# Nanobody variants against a GP-PDE domain-containing protein

The target was a GP-PDE domain-containing protein from Gammaproteobacteria.

Target sequence, possibly one domain of the protein: MSASRLLSPLPDLIAQRGNAEEYPENTLPALRSALDLGARHVAFDVQLSADRQPVLLNDANLKRMTGLDRSALAMTWPQLAEVSVSEPDRFQQKYTDIGVPTLAQAVSLIGTHPAVTAFVEIKRASLRVFGADVVVRKICEVLKPVVRQCVLVSRDLAAVHHVRQISSYRVGWILSEYSNLSALKSEALVPDYLLCDQELLTDTSAQLWRGPWRWAILNVSSREAAAQLAARGARLVATTAYRKVLREFKSNAP

Starting nanobody, numbered sequentially along the chain: EVQLVESGGGLVQPGGSLTLSCAASGFTSDIYYMAWYRQAPGKKRELVAGVSDDGDTNYMDSVKGRFTISRDNAKNSVYLQMNSLRAEDTAVYYCAAFRRDGFDRILGYWGQGTLVTVSS

A model of the two together, with the target as the first chain:
Amino acid sequence: MSASRLLSPLPDLIAQRGNAEEYPENTLPALRSALDLGARHVAFDVQLSADRQPVLLNDANLKRMTGLDRSALAMTWPQLAEVSVSEPDRFQQKYTDIGVPTLAQAVSLIGTHPAVTAFVEIKRASLRVFGADVVVRKICEVLKPVVRQCVLVSRDLAAVHHVRQISSYRVGWILSEYSNLSALKSEALVPDYLLCDQELLTDTSAQLWRGPWRWAILNVSSREAAAQLAARGARLVATTAYRKVLREFKSNAP
Amino acid sequence: EVQLVESGGGLVQPGGSLTLSCAASGFTSDIYYMAWYRQAPGKKRELVAGVSDDGDTNYMDSVKGRFTISRDNAKNSVYLQMNSLRAEDTAVYYCAAFRRDGFDRILGYWGQGTLVTVSS
Repeated sequence: MSASRLLSPLPDLIAQRGNAEEYPENTLPALRSALDLGARHVAFDVQLSADRQPVLLNDANLKRMTGLDRSALAMTWPQLAEVSVSEPDRFQQKYTDIGVPTLAQAVSLIGTHPAVTAFVEIKRASLRVFGADVVVRKICEVLKPVVRQCVLVSRDLAAVHHVRQISSYRVGWILSEYSNLSALKSEALVPDYLLCDQELLTDTSAQLWRGPWRWAILNVSSREAAAQLAARGARLVATTAYRKVLREFKSNAP
Repeated sequence: EVQLVESGGGLVQPGGSLTLSCAASGFTSDIYYMAWYRQAPGKKRELVAGVSDDGDTNYMDSVKGRFTISRDNAKNSVYLQMNSLRAEDTAVYYCAAFRRDGFDRILGYWGQGTLVTVSS
């Protein structure tokens, strides 16, 4: 038995939606801050505008991020380009000059950091409105300059399968439930990554499903939780509190 | 050329035992995960057991305690000891080996399958 099997090292750390605790999520400042902190893994969400511009957004409706009660999927890019992202429930008026990033802007930033892996989430809302083929092809086209740095992920299993069929990107499936049925589907898909919200892992002592995939566990906010998940088979954890968790990872605590 | 060759299948009575073997050849890099899958007629293929290069194992629930997977890293071989066999274990059993390429993508390789029939 190797020494690594006797010790449960910390998993790799993903900056979920960038440094989202300090900056509005899915924005260039949030991503840049995570990269400046030395992140080797970032994650962000992609939607399409009405004229099919890929942009960084989790929610299709802009209310939470901008205060505007309108669907981004029904707005053209020129319309979206005029919208400020302040995330008012968390930051009030602290951020007044931040826009909705295009995916191309995120690509330019990621490309200046060639050692960084980007987990790019394809959102169900855009898949429903535009269809999987349109959404997947457009995102793959824009990501092409950084193809070797990207893992394309989605909650939509058919979309993940489509990426696998038409491209050479690594893929991941984000589970909506941790169940025997999801395990069977994972075995049929054989994705490069399985992703799961920590909240779905109700048996806190059970090993994660073994397989050829790497596990990434989402919404993990402490070193202690990350270490316990690593002992259960997690290779990565993602956090919206990147600076906080990074500091905990760098401490010399037993 | 990469090849996986299964052996050890056959006809056995309920309660009996079989050992399946799989030899992997032609690989130029390490195989980090090997597994046995099975497919019964009219059913989807399912994972039976897997083993990593560091010895960690996993099993589907219905075979825990009856089946044991093991591997010999020097020979790139994987074995499935099947005890207390039941009619529902009747299936074609497939060996699989997995490695990652230089872009960290999973590459899976599969054998031709060996039939296990459990019948009185």

All structures and outcomes described here were predicted by computation, and none was tested in the laboratory.

1. Arg105Glu, in the nanobody's CDR3 loop, was predicted to be harmful relative to the starting design. Arg105 had rested against the target's Arg170, whereas with glutamate the nanobody could not be placed reliably on the target. An acid beside an arginine looks attractive on paper, but two arginines can stack their flat ends despite sharing a charge, and the shorter glutamate may have been unable to supply such packing.

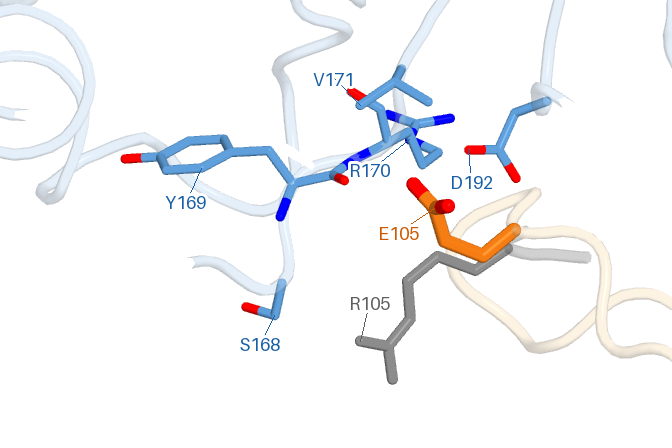
Arg105Glu is overlaid on the earlier design's pose, with the old side chain in gray, the new one in orange, and target residues including Ser168, Arg170 and Asp192 in blue. Dashes in these pictures mark polar contacts in a single prediction; a bond that most other predictions lack is treated as absent in the text.

2. Arg100Phe, also in CDR3, was inferior to the starting design by the score. Arg100 had formed a hydrogen bond to the backbone of the target's Pro212 and lain against its Arg214. Phenylalanine removed a close pairing of positive charges, but its ring cannot donate that hydrogen bond. The bond may have mattered more than the repulsion, although the variant gave no dependable structure in which to check.

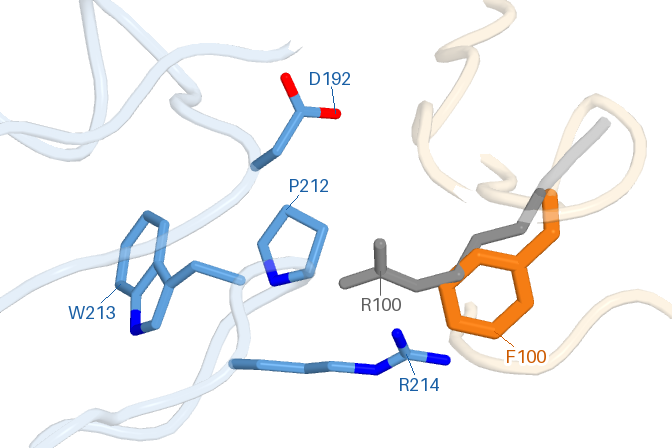
Arg100Phe is superimposed on the earlier pose, with target residues Asp192, Pro212, Trp213 and Arg214.

3. The replacement Arg105Leu was predicted to destabilize the starting complex. It removed the arginine that had met the target's Arg170 and left the binding geometry uncertain. Since both an acidic and a hydrophobic side chain fell short here, the position probably benefited from arginine's particular combination of length and a flat, polar tip.

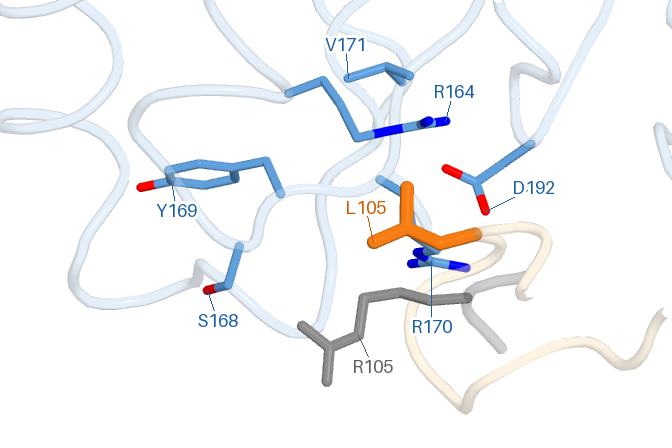
Arg105Leu is laid onto the earlier pose among target residues including Arg164, Ser168 and Arg170.

4. By the score, Ile106Tyr in CDR3 was also inferior to the start. Ile106 had nestled against Val190, Asp192 and Pro212 in the target's loops, while its backbone formed a hydrogen bond with Asp192. No trustworthy arrangement emerged with tyrosine, whose long, rigid ring may have been too large for a site that accommodated a compact, branched side chain.

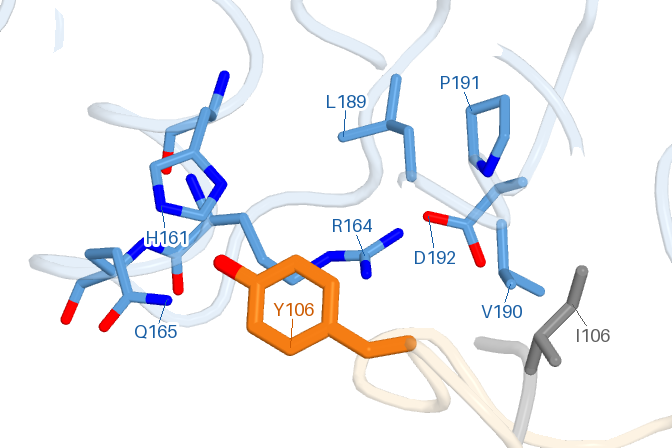
Ile106Tyr is shown on the earlier pose with target residues including Arg164, Val190, Pro191 and Asp192.

5. Phe103Tyr was predicted to be harmless but no real gain, so the starting design remained the best design so far. Both rings at this CDR3 position leaned on Arg148 in a target helix. Tyrosine added a hydrogen bond to that arginine, while the nanobody's Ile106 lost contact with the target's Val190. The two changes may have cancelled, or the new bond may have been worth little more than a bond to water.

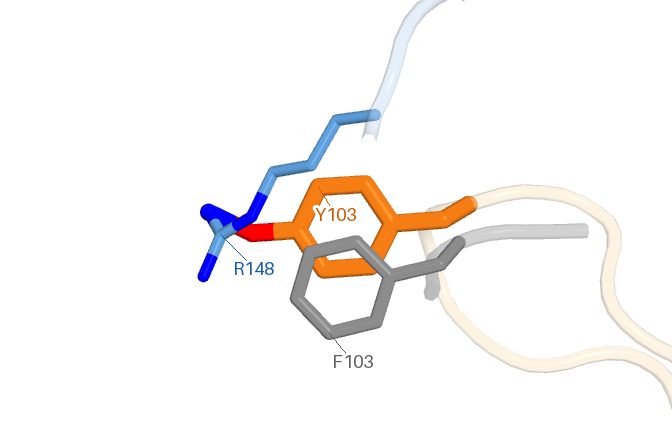
Phe103Tyr is shown beside the target's Arg148.

6. Asp56Gly, in CDR2, was predicted to stabilize the complex greatly, and this variant became the best design so far. Asp56 had pressed against the target's Arg210 and formed a salt bridge with it. Glycine hardly reached that loop residue, but the nanobody's Asp54 now made a salt bridge to it instead. Arg210 thus kept an acidic partner, and glycine's small size or backbone freedom may have let CDR2 settle more comfortably around it.

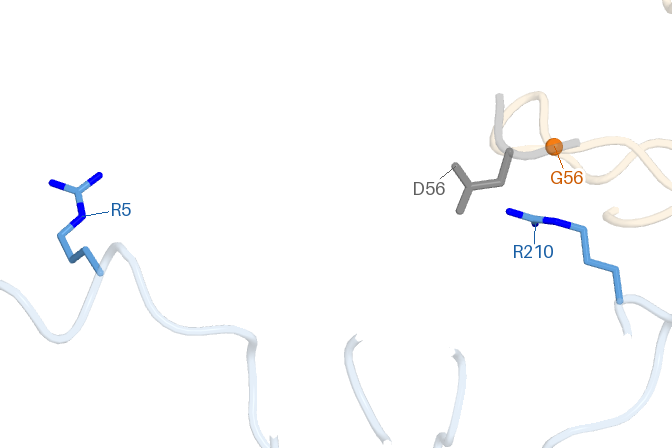
Asp56Gly is shown with target residues Arg5 and Arg210.

7. Made on the Gly56 design, Asp104Trp was predicted to be very harmful. Asp104 in CDR3 had formed salt bridges with two target arginines, Arg170 in a loop and Arg214 in a strand. With tryptophan, the complex could not be modelled with confidence. Losing the negative charge between those arginines was a likely cause, perhaps compounded by the bulk of the new ring.

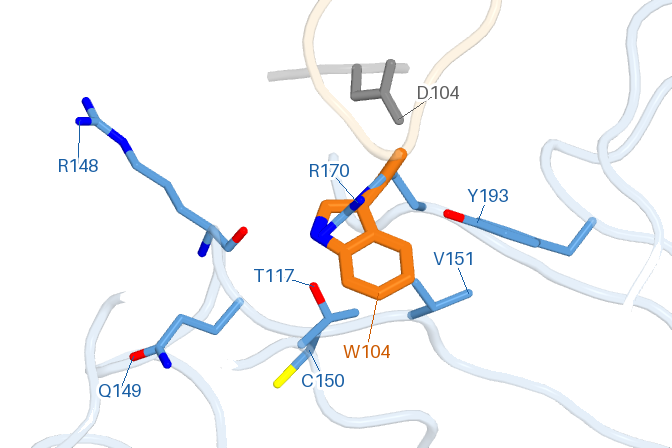
Asp104Trp is overlaid on the earlier pose with target residues including Arg148, Arg170 and Tyr193.

8. Thr57Glu, in CDR2, was inferior by the score to the Gly56 design. Threonine had only grazed the target's Arg210, and glutamate did the same, so the contacts did not explain the decline. Placing another acid in the neighborhood of an arginine was not enough to create a salt bridge.

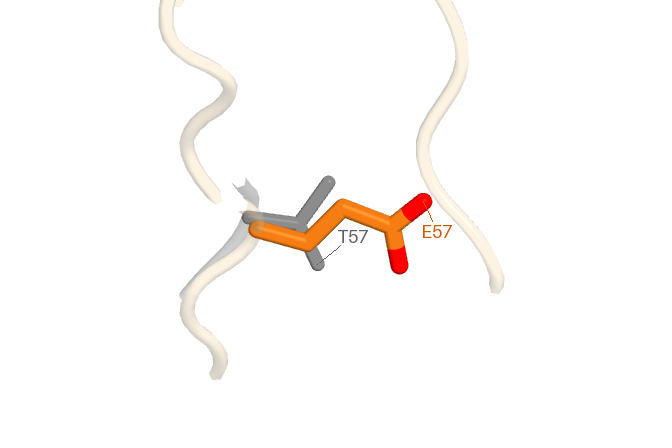
Thr57Glu is shown with no target residue near enough to be drawn.

9. A large destabilization of the complex was predicted for Asp104Asn, again relative to the Gly56 design. The salt bridges to the target's Arg170 and Arg214 gave way to a hydrogen bond with Arg214, and the nanobody's Arg100 lost a hydrogen bond to the backbone of the target's Asp192. Asparagine is nearly the same size as aspartate but is neutral, so this variant pointed to the importance of charge more cleanly than tryptophan had.

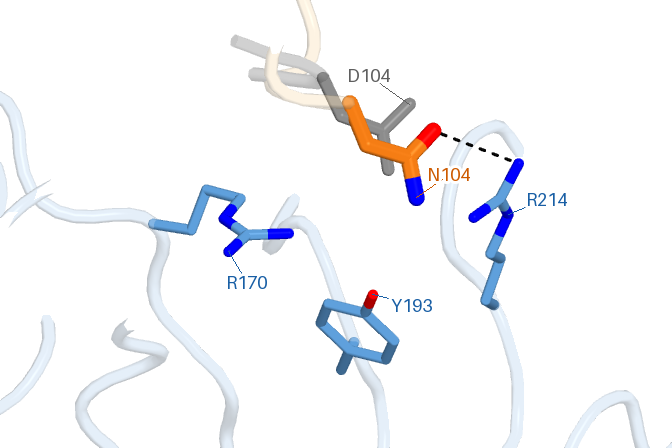
Asp104Asn is shown with target residues Arg170, Tyr193 and Arg214.

10. Gly56Ala was far inferior by the score, and glycine was retained. Alanine restored packing against the target's Arg210, which glycine had scarcely brushed. Aspartate and alanine had therefore both made more contact than glycine, and both fared much worse. This suggested that CDR2 needed either empty space here or a backbone conformation that is easy only for glycine.

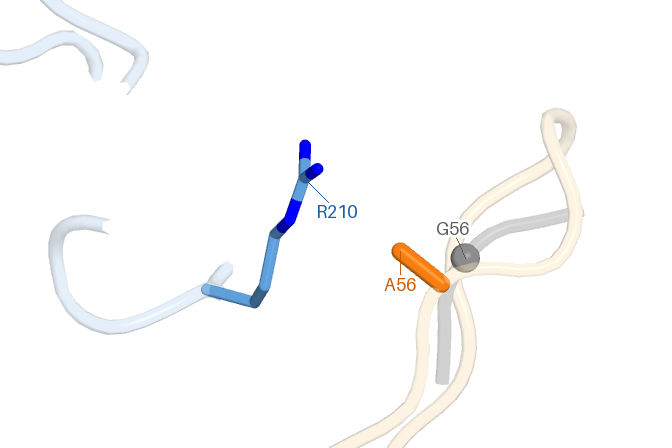
Gly56Ala is shown next to the target's Arg210.

11. In CDR1, Tyr33Trp was predicted to be helpful, and it joined Gly56 in the best design so far. Tyrosine had covered the target's Gly211 and Pro212, and tryptophan extended that coverage to Arg210. The nanobody's Asn58 exchanged its packing against Arg210 for a hydrogen bond to that residue's backbone, while Asp54 lost its salt bridge in this model. Glycine and proline offer a good surface for an aromatic ring, so the broader contact plausibly outweighed the losses.

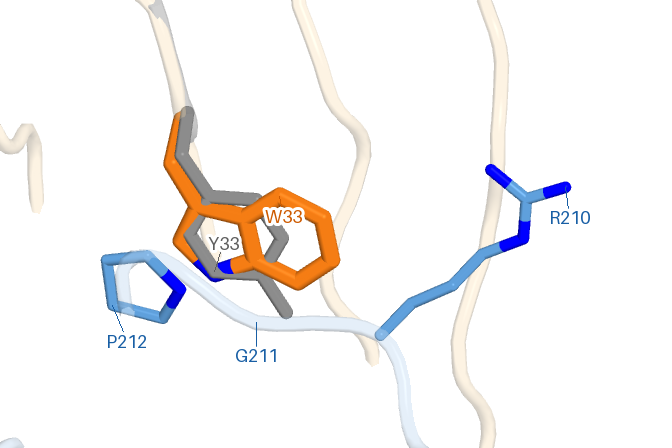
Tyr33Trp is shown with target residues Arg210, Gly211 and Pro212.

12. The neighboring replacement Tyr32Ile was superior by the score to that design and was carried forward with Trp33 and Gly56. Tyr32 had both touched the target's Pro212 and formed a hydrogen bond to its backbone. Isoleucine kept only the packing, and the nanobody's Ile106 lost contact with the target's Val190. These losses did not account for the improvement, though a smaller hydrophobic side chain may have fitted the proline with less strain.

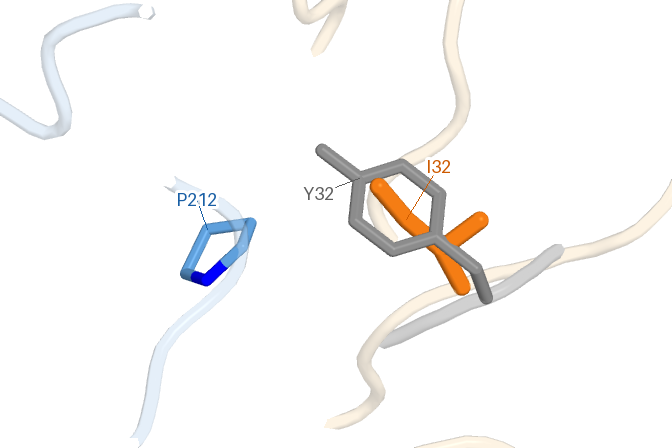
Tyr32Ile is shown beside the target's Pro212.

13. Asp104Tyr was predicted to destabilize the complex relative to the Ile32 design and was not kept. In place of aspartate's salt bridges, tyrosine made only glancing contact with the target's Arg170, Asp192 and Arg214. Elsewhere in the nanobody, Asn58 regained packing against the target's Arg210, and the backbone of Phe103 formed a hydrogen bond to the target's Arg170. These gains apparently could not make up for the missing charge, which tryptophan and asparagine had also lacked.

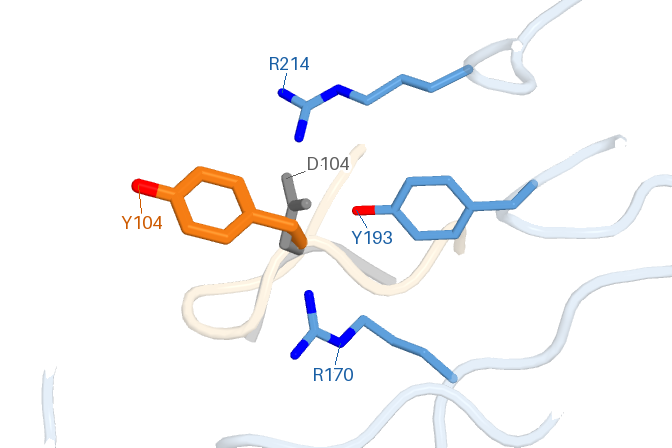
Asp104Tyr is shown with target residues Arg170, Tyr193 and Arg214.

14. Phe98Ile, in CDR3, was predicted to be harmful, leaving the best design so far unchanged. Phenylalanine had spanned the target's Val190 and Pro212, whereas isoleucine reached only the proline. The nanobody's Arg100 gained a hydrogen bond to the backbone of the target's Asp192, but a ring wide enough to bridge two target loops seemed to be worth more.

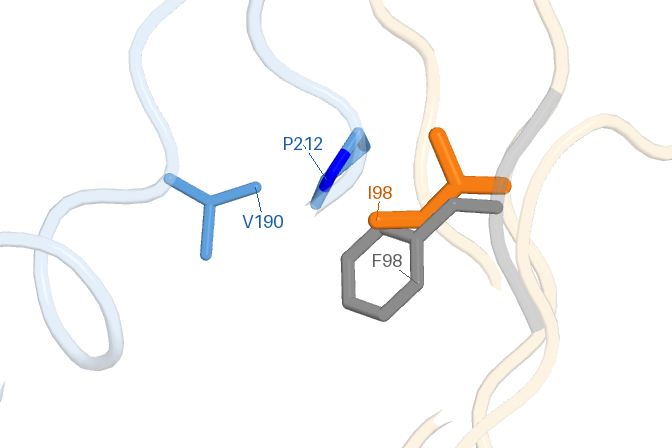
Phe98Ile is shown with target residues Val190 and Pro212.

The best design overall combined Tyr32Ile, Tyr33Trp and Asp56Gly. It was far superior to the start by the score, and its interface was modelled with confidence.

Final nanobody sequence: EVQLVESGGGLVQPGGSLTLSCAASGFTSDIIWMAWYRQAPGKKRELVAGVSDDGGTNYMDSVKGRFTISRDNAKNSVYLQMNSLRAEDTAVYYCAAFRRDGFDRILGYWGQGTLVTVSS

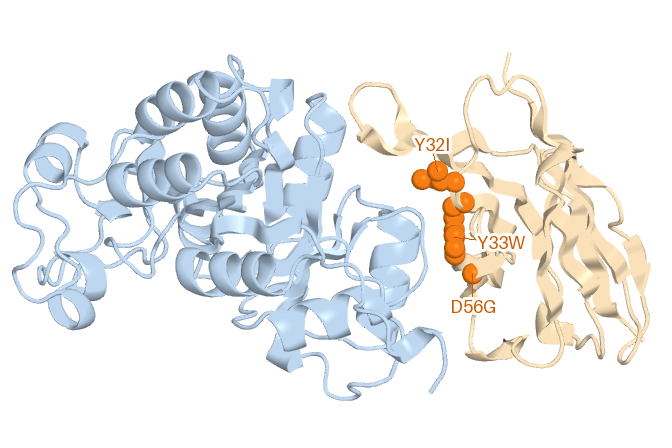
The whole final complex is shown with the target in pale blue, the nanobody in pale orange, and the side chains that differ from the start as orange spheres.

Taken together, the predictions favored a binder that surrounded the target's Pro212 with hydrophobic side chains of the right size: isoleucine at nanobody positions 32 and 106, a broad tryptophan at 33, and a phenylalanine at 98 that also reached the target's Val190. Near the target's Arg210, they strongly favored glycine at nanobody position 56. In the final model, the nanobody's Asp54 again formed a salt bridge with that arginine, and Asn58 bonded to its backbone.

In CDR3, the predictions favored a negatively charged aspartate at 104, paired with the target's Arg170 and Arg214. They also favored arginines at 100 and 105, which in the final model formed hydrogen bonds to the target backbone at Pro212 and Ser168, respectively. Either phenylalanine or tyrosine served at 103, against the target's Arg148. The framework residues Tyr37 and Leu47 met the target's Glu187, but neither was varied.

The changes to avoid, according to these predictions, were above all neutralizing the nanobody's Asp104 and putting a side chain at position 56. Giving up Arg100 or Arg105, enlarging Ile106 to tyrosine, shrinking Phe98 to isoleucine and placing glutamate at 57 were also disfavored.